# Designing a minibinder against VanB

A cysteine sits on a histidine-bearing loop of the target, the vanillate O-demethylase oxidoreductase VanB from Lysobacter lacus. The binding site takes in this loop, a neighbouring proline-rich loop and a helix studded with charged residues. All structures and outcomes here are model predictions, not experimental results.

Target sequence, possibly one domain of the protein: MQATTDAIERSIVINAPRERVWRALTDTTEFGTWFGAKLQGQSFTAGQRVRGPITSCGHEHIDFDVVVERIEPQTVLAYRWHPYPVDPSVDYSAETPTLVTFTLSEAPDGATRVTVVESGFEQVPPARRLEAFRMNDRGWAAQLDCLARHVEHA

Starting binder, 64 residues: RRRVVTDERRSDAERLEDFLYYNLPYFKYYVLYLLRRGEITVDEAFEMFEEFLRSARRYLESFR

Predicted structure:
């Protein structure tokens, strides 16, 4: 039985109502703005693939490429992907994807807590598992900071 | 989990560290991939590093 040691967990409190934060997470144009991907015109709908180029410098060979697993309005967005697909010569699609889960909850003074959990790293090939875990852990800390900036500075 | 939470922004140093930690490995693999294929010269690789540094600056400036 696998425990929480195979999962990343990061949180941030955003000074905005749940509905506003939810829109930033689930409108694909907004998601792409803070995350750094061109996703406009698509929909986060259970079972759908959402894919588009990453826009960060140095990621010209990388797509954001997920399959939406679950969406519960104003509460949960979850999707599957392959963490840290850094090597352009490798076909990561043969690996078992990890699950990314965003959860919204109430925070004091009408603010919203966003928690992201990425789980399933024990199924990432051993040779790259620790590096993928470490890179995505730091990446989620930075991305939640970007989400908060996006919402709070709009 | 921390009982002490500040409302202060993350520092420039913390944001730069995050940017480099997350982006530099992807950038390195991409530059090396292009060099191994002969798609860029060493001079062109250094031009790409210069643009990477400018991107890091723009990232930090976006939080101002």
């Amino acid at each position: 039985m696998q425990a929480t040691t195979d999962a990343i967990e990061r949180s941030i409190v955003i000074n905005a109502p749940r509905e506003r934060v939810w829109r930033a997470l689930t409108d694909t144009t907004e998601f792409g703005t803070w995350f750094g991907a061109k996703l406009q015109g698509q929909s986060f709908t259970a079972g759908q693939r959402v894919r588009g180029p990453i826009t960060s410098c140095g990621h010209e060979h990388i797509d954001f490429d997920v399959v939406v697993e679950r969406i519960e309005p104003q509460t949960v967005l979850a999707y599957r992907w392959h963490p840290y697909p850094v090597d352009p010569s490798v076909d990561y699609s043969a690996e078992t994807p990890t699950l990314v889960t965003f959860t919204l909850s109430e925070a004091p003074d009408g603010a919203t807590r966003v928690t992201v959990v990425e789980s399933g790293f024990e199924q990432v090939p051993p040779a790259r598992r620790l590096e993928a875990f470490r890179m995505n852990d730091r990446g989620w800390a930075a991305q939640l900071d970007c989400l908060a900036r996006h919402v709070e500075h709009a | 989990r921390r009982r002490v939470v500040t409302d202060e922004r993350r520092s420039d140093a913390e944001r730069l560290e995050d940017f480099l930690y997350y982006n530099l490995p992807y950038f390195k693999y991409y530059v090396l991939y292009l060099l191994r294929r002969g798609e860029i010269t060493v001079d062109e690789a250094f031009e790409m590093f210069e643009e990477f540094l400018r991107s890091a600056r723009r990232y930090l400036e976006s939080f101002r």

The binder has an N-terminal loop and two helices. Every mutation is in the binder, and each variant is built on the running best and compared with it.

## The cysteine loop and helix 2

What do F27→R and Y30→Q, both in helix 1, together do to affinity for the target?

Result: They leave predicted affinity about the same, and neither is kept. R27 holds the old contact with the target's G58 and adds a salt bridge to its E60. Q30 still meets target H61 but loses E60, which the binder's E51 now approaches unfavorably. Gains and losses may cancel.

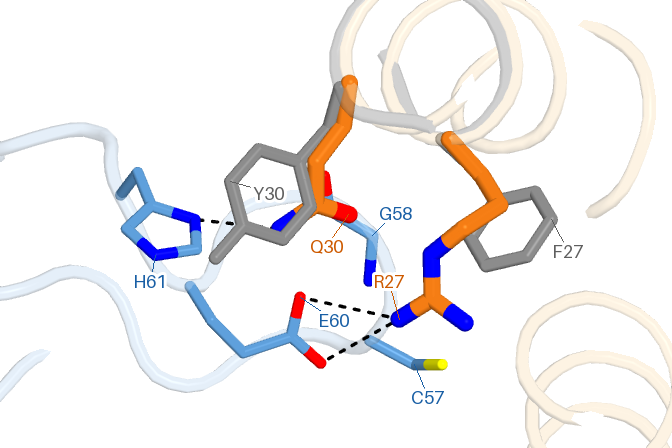
F27→R and Y30→Q near target C57, G58, E60 and H61, with old side chains gray, new ones orange and target residues blue. These views use one predicted model apiece and draw its polar contacts as dashes; the description keeps to bonds found in a majority of the models.

Is S62→R, near the end of helix 2, affinity-enhancing, affinity-reducing or neutral?

Result: Affinity-reducing, by prediction, so it is dropped. S62 only grazes the target's R149, and the variant cannot be placed reliably. A long, positive side chain plausibly fits poorly beside another arginine.

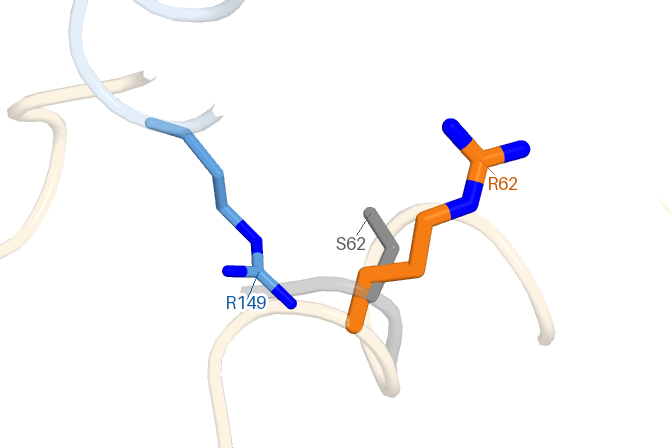
S62→R beside target R149, with the variant laid onto the earlier design's pose.

In the model, does E51→L in helix 2 tighten or loosen the complex?

Result: It loosens the modelled complex greatly and is discarded. E51 makes only glancing contact with the target's C57, yet with leucine the binding arrangement becomes uncertain. So small a contact does not explain so large a loss.

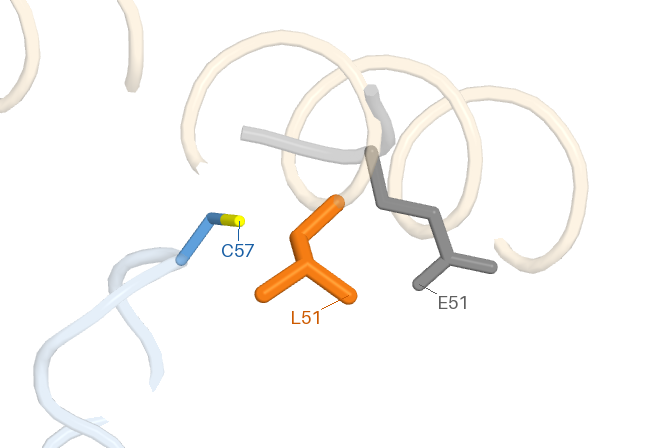
E51→L beside target C57.

True or false: F63→Y, at the end of helix 2, changes binding very little.

Result: False; predicted binding deteriorates, and F63 stays. Its ring rests against the target's D145, C146 and R149, while the tyrosine variant finds no dependable placement. The added hydroxyl may be hard to accommodate there.

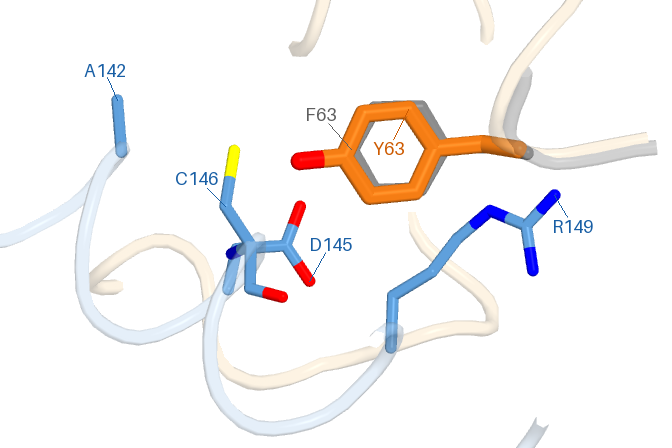
F63→Y near target A142, D145, C146 and R149, with the variant laid onto the earlier design's pose.

Does the F27→V variant bind more tightly than the running best?

Result: Yes, it is predicted to bind more tightly and becomes the running best. Valine meets the target's G58 as phenylalanine does, and a compact side chain may sit more easily against this stretch of backbone. Binder Y33 gains target S89 and binder D18 loses target A142, but both changes also accompany F27→R with Y30→Q, so they cannot alone explain the gain.

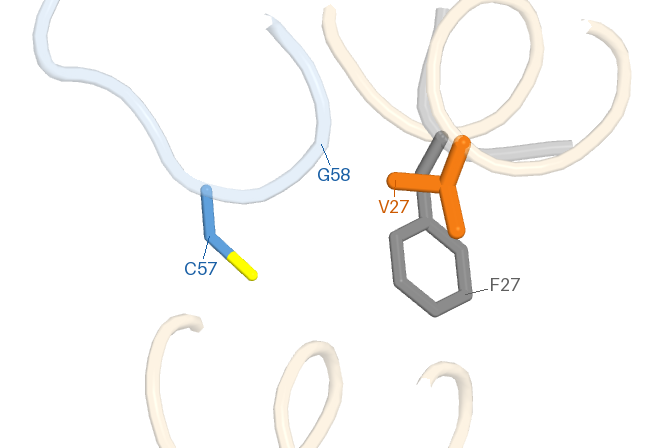
F27→V beside target C57 and G58.

## Around the rim of the interface

Do E17→S in helix 1 and M48→R in helix 2 together disrupt association with the target?

Result: No, predicted association is promoted, and both are carried forward. In the running best, E17 only brushes the target's R138, as does S17. M48 has no lasting target contact, whereas R48 forms a salt bridge with the target's E60. Binder F63 also regains contact with target C146. The new charge pair is a plausible cause, but neither mutation is tested alone.

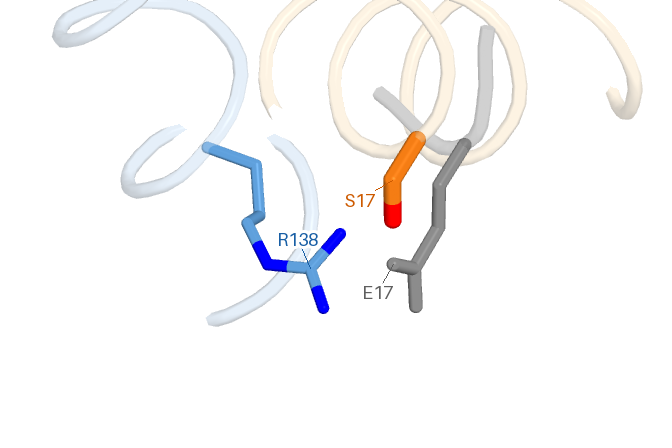
E17→S beside target R138.

What do V5→I, in the N-terminal loop, and F63→V together do to affinity?

Result: They reduce predicted affinity sharply and are dropped. Position 5 loses a faint contact with the target's V13, and V63 loses the ring's hold on target D145, C146 and R149. The binder shifts, separating its P25, Y26 and Y33 from target M135, H61 and S89, respectively. The missing ring is the likelier cause, though it is not isolated.

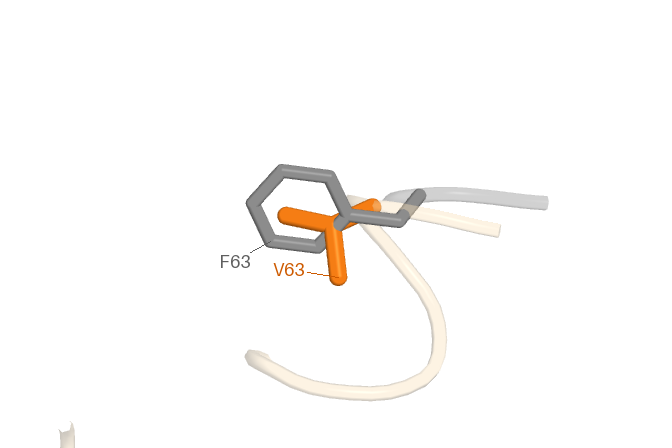
F63→V, with the old binder laid onto the new pose and no target residue near enough to draw.

Is E44→Q, in helix 2, affinity-enhancing, affinity-reducing or neutral?

Result: Neutral in the prediction, and not kept. Neither side chain steadily touches the target, so this charge appears dispensable. Elsewhere, binder R10 gains a hydrogen bond to the backbone of target A141 and binder Y29 meets target P88, without evident benefit.

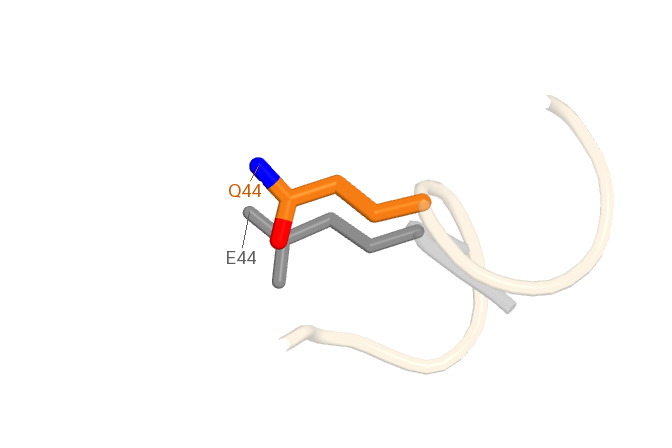
E44→Q, with no target residue near enough to draw.

## Charged contacts along the target's helix

Do D18→Y in helix 1 and E51→W together tighten or loosen the complex?

Result: They loosen the modelled complex, and neither is kept. Y18 still lies against the target's R138 but cannot make aspartate's salt bridge. W51 touches target C57, as E51 now does. The binder moves, gaining a hydrogen bond from its N23 to target H59 while its P25 loses target Y84 and M135. Either mutation could be responsible.

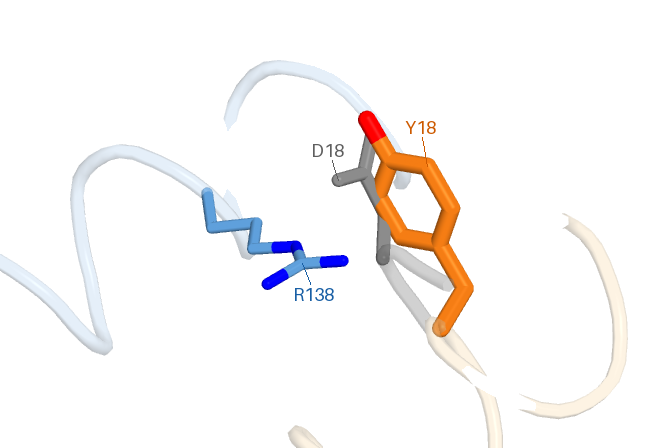
D18→Y beside target R138.

True or false: E51→M with S62→E changes binding very little.

Result: False; predicted binding deteriorates greatly, and the pair is discarded. M51 keeps contact with the target's C57. S62, which by now hydrogen-bonds to the target's R149, gives way to a glutamate that forms a salt bridge with it. Nevertheless the binder shifts, and its Y26 and F63 lose target H61 and C146, respectively. A new salt bridge does not guarantee a better interface.

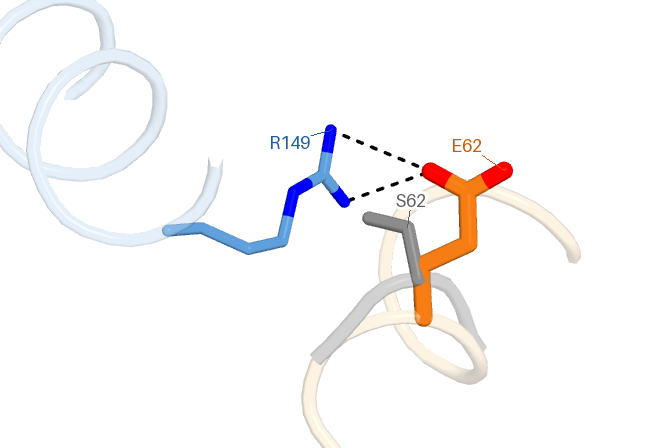
S62→E beside target R149.

Does the V5→T variant bind more tightly than the running best?

Result: No, predicted binding is essentially unchanged, so V5 stays. Threonine, similar in shape but polar, gives up the faint contact with the target's V13. That contact seems to contribute little.

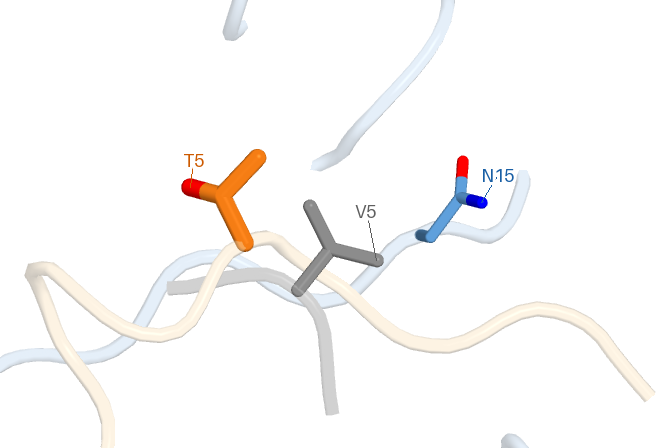
V5→T near target N15.

Does Y21→E, in helix 1, disrupt association with the target?

Result: No, predicted association is about the same, and Y21 stays. Tyrosine lies against the target's M135 and R138; glutamate gives up M135 but forms a salt bridge with R138. The charge pair may offset the lost packing.

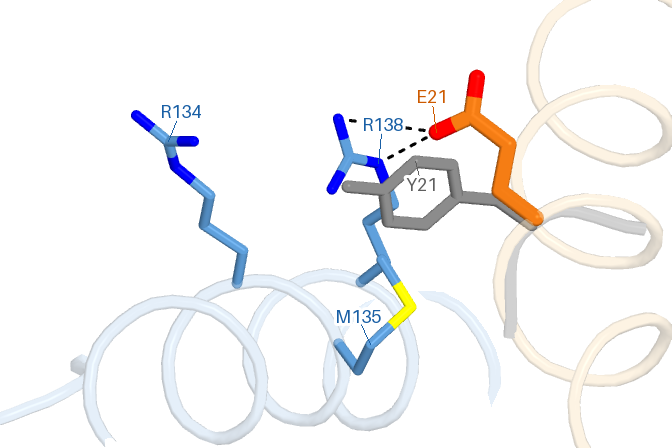
Y21→E near target R134, M135 and R138.

## The aromatic face of helix 1

What does Y30→F do to affinity for the target?

Result: It leaves predicted affinity much as it is and is not adopted. Both rings rest on the target's E60 and H61, which suggests that the hydroxyl is unnecessary.

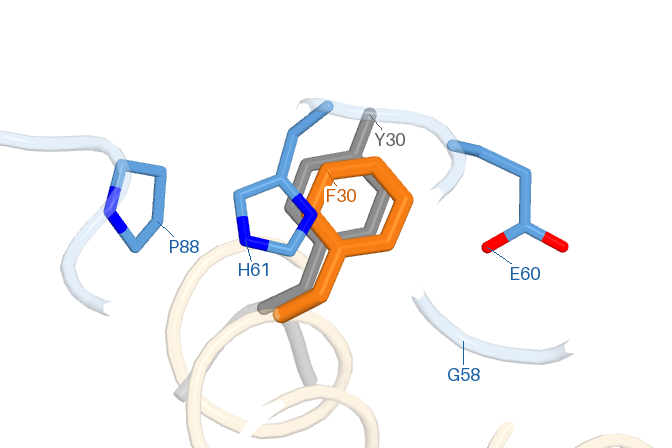
Y30→F near target G58, E60, H61 and P88.

Is Y26→L affinity-enhancing, affinity-reducing or neutral?

Result: Affinity-reducing in the model, so Y26 stays. Tyrosine spans both target loops, touching H59, H61 and I62 on one and Y84, P85 and V86 on the other. Leucine loses H61 and P85. New hydrogen bonds from the backbone of binder Y22 to target Y84 and from binder N23 to target H59 do not compensate. The broad ring probably fills this space better.

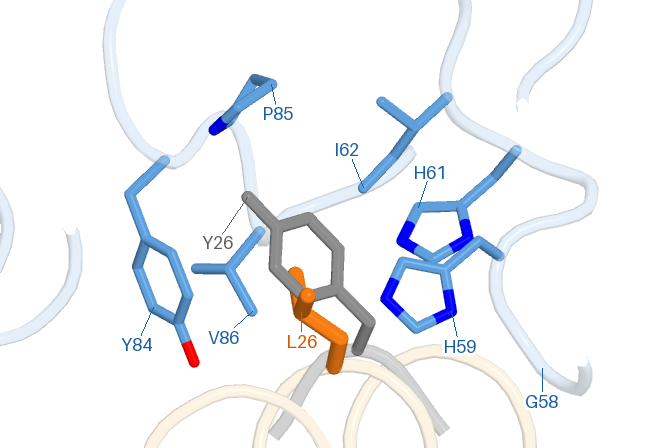
Y26→L among target G58, H59, H61, I62, Y84, P85 and V86.

## Polar contacts and flanking side chains

In the model, does S62→D tighten or loosen the complex?

Result: It loosens the modelled complex and is dropped. Aspartate touches the target's R149 but loses serine's hydrogen bond and forms no salt bridge. Alongside the arginine and glutamate variants, this suggests that a small, neutral side chain suits the position better than either charge.

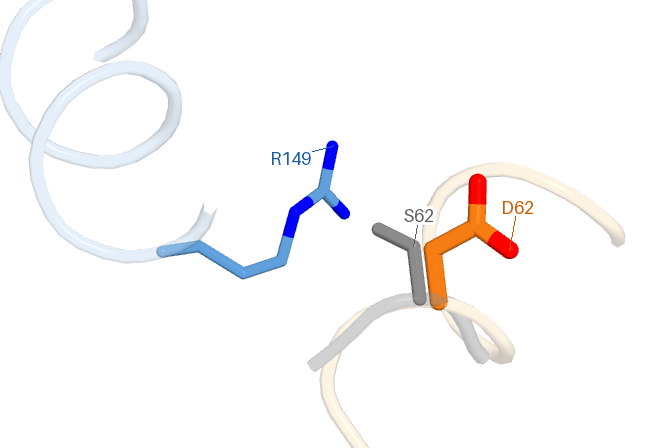
S62→D beside target R149.

True or false: R10→V, in the N-terminal loop, changes binding very little.

Result: False; predicted binding deteriorates, and R10 stays. Arginine lies against the target's A141 and forms a salt bridge with its D145, while the short, uncharged valine holds neither. The binder shifts, and its R15 also loses a salt bridge to D145. R10 appears to steady this edge of the interface.

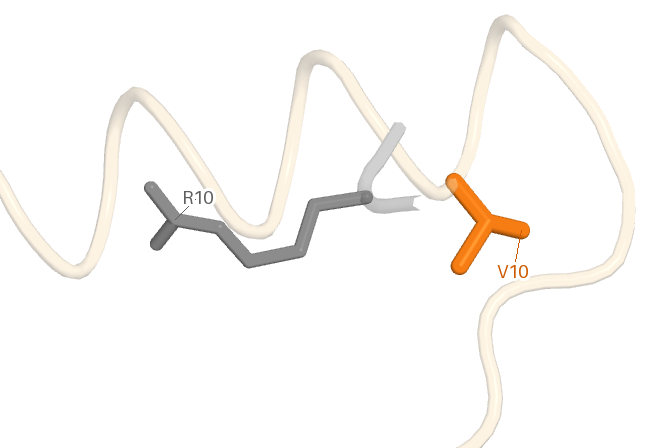
R10→V, with the old binder laid onto the new pose and no target residue near enough to draw.

Does the Y30→E variant bind more tightly than the running best?

Result: No; predicted binding is weaker, and Y30 stays. Glutamate keeps the contacts with the target's E60 and H61 and adds G58, but brings a negative charge close to E60. Binder N23, P25 and Y26 also lose contacts. Repulsion is a likely cause, since phenylalanine is tolerated here, as is glutamine when paired with F27→R.

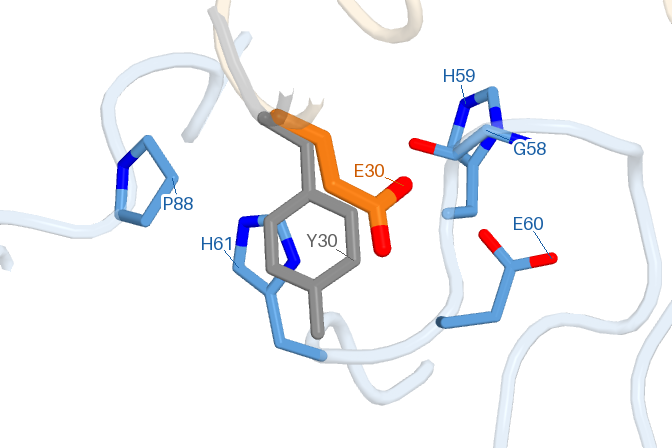
Y30→E near target G58, H59, E60, H61 and P88.

Do V5→T and Y22→V, the latter in helix 1, together disrupt association with the target?

Result: No, predicted association is promoted, and this variant becomes the running best. T5 again has no lasting target contact. Y22 lies on the target's M135 and G139, whereas V22 lies on R138 and G139, and binder Y29 gains target P88. Because V5→T alone is neutral, Y22→V probably supplies the gain, perhaps by fitting more closely over the glycine.

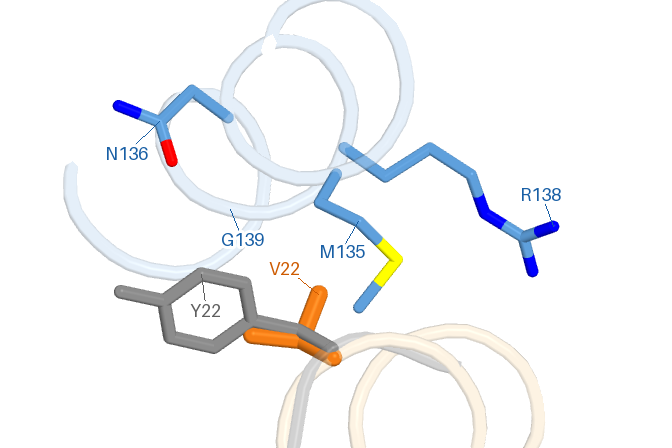
Y22→V near target M135, N136, R138 and G139.

What does F63→Y do to affinity in this new running best?

Result: It reduces predicted affinity, so F63 stays. Tyrosine keeps the ring's contacts with the target's D145 and R149 and adds a hydrogen bond to D145. However, neighbouring S62 trades its side-chain hold on R149 for a backbone hydrogen bond. As before, the hydroxyl seems to cost more than it brings.

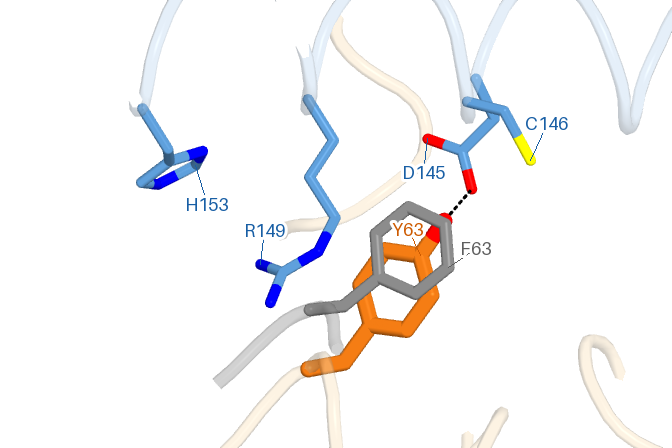
F63→Y near target D145, C146, R149 and H153.

## What VanB wants from a binder

The best design carries V5→T, E17→S, Y22→V, F27→V and M48→R. Its predicted binding is far better than that of the starting binder, and its interface is modelled with confidence.

Final sequence: RRRVTTDERRSDAERLSDFLYVNLPYVKYYVLYLLRRGEITVDEAFERFEEFLRSARRYLESFR

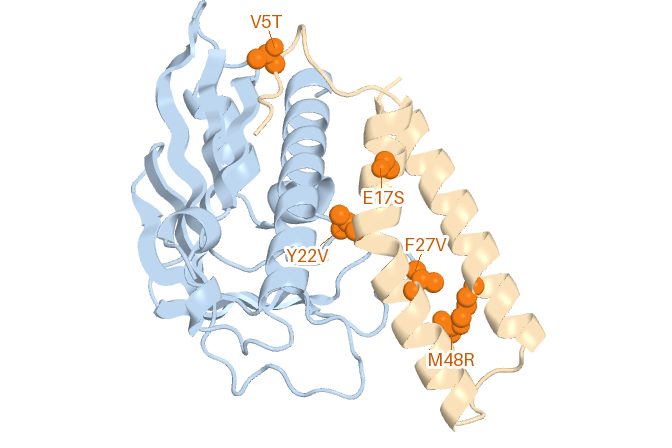
The final complex, with the target pale blue, the binder pale orange and side chains that differ from the start as orange spheres.

The predictions favor a large aromatic at binder position 26, bridging the target's two loops, and phenylalanine at 63 against target D145 and R149. They favor compact valines at 22 and 27, opposite target G139 and G58. Position 30 accepts either tyrosine or phenylalanine, while 5, 21 and 44 tolerate the changes tried.

Among polar contacts, they favor arginine at binder position 10 for target D145 and serine at 62 for target R149. D18, which pairs with target R138, is worth retaining, though never tested alone. S17 and R48 help as a pair; in the final model S17 hydrogen-bonds to target R138, but the R48 salt bridge is no longer seen.

The predictions argue against a negative charge at 30, charged side chains at 62, and tyrosine or probably valine at 63. They also argue against replacing E51 with a hydrophobic residue, although only leucine is tested alone. A new salt bridge or hydrogen bond is a poor bargain in these models when it unsettles the surrounding contacts.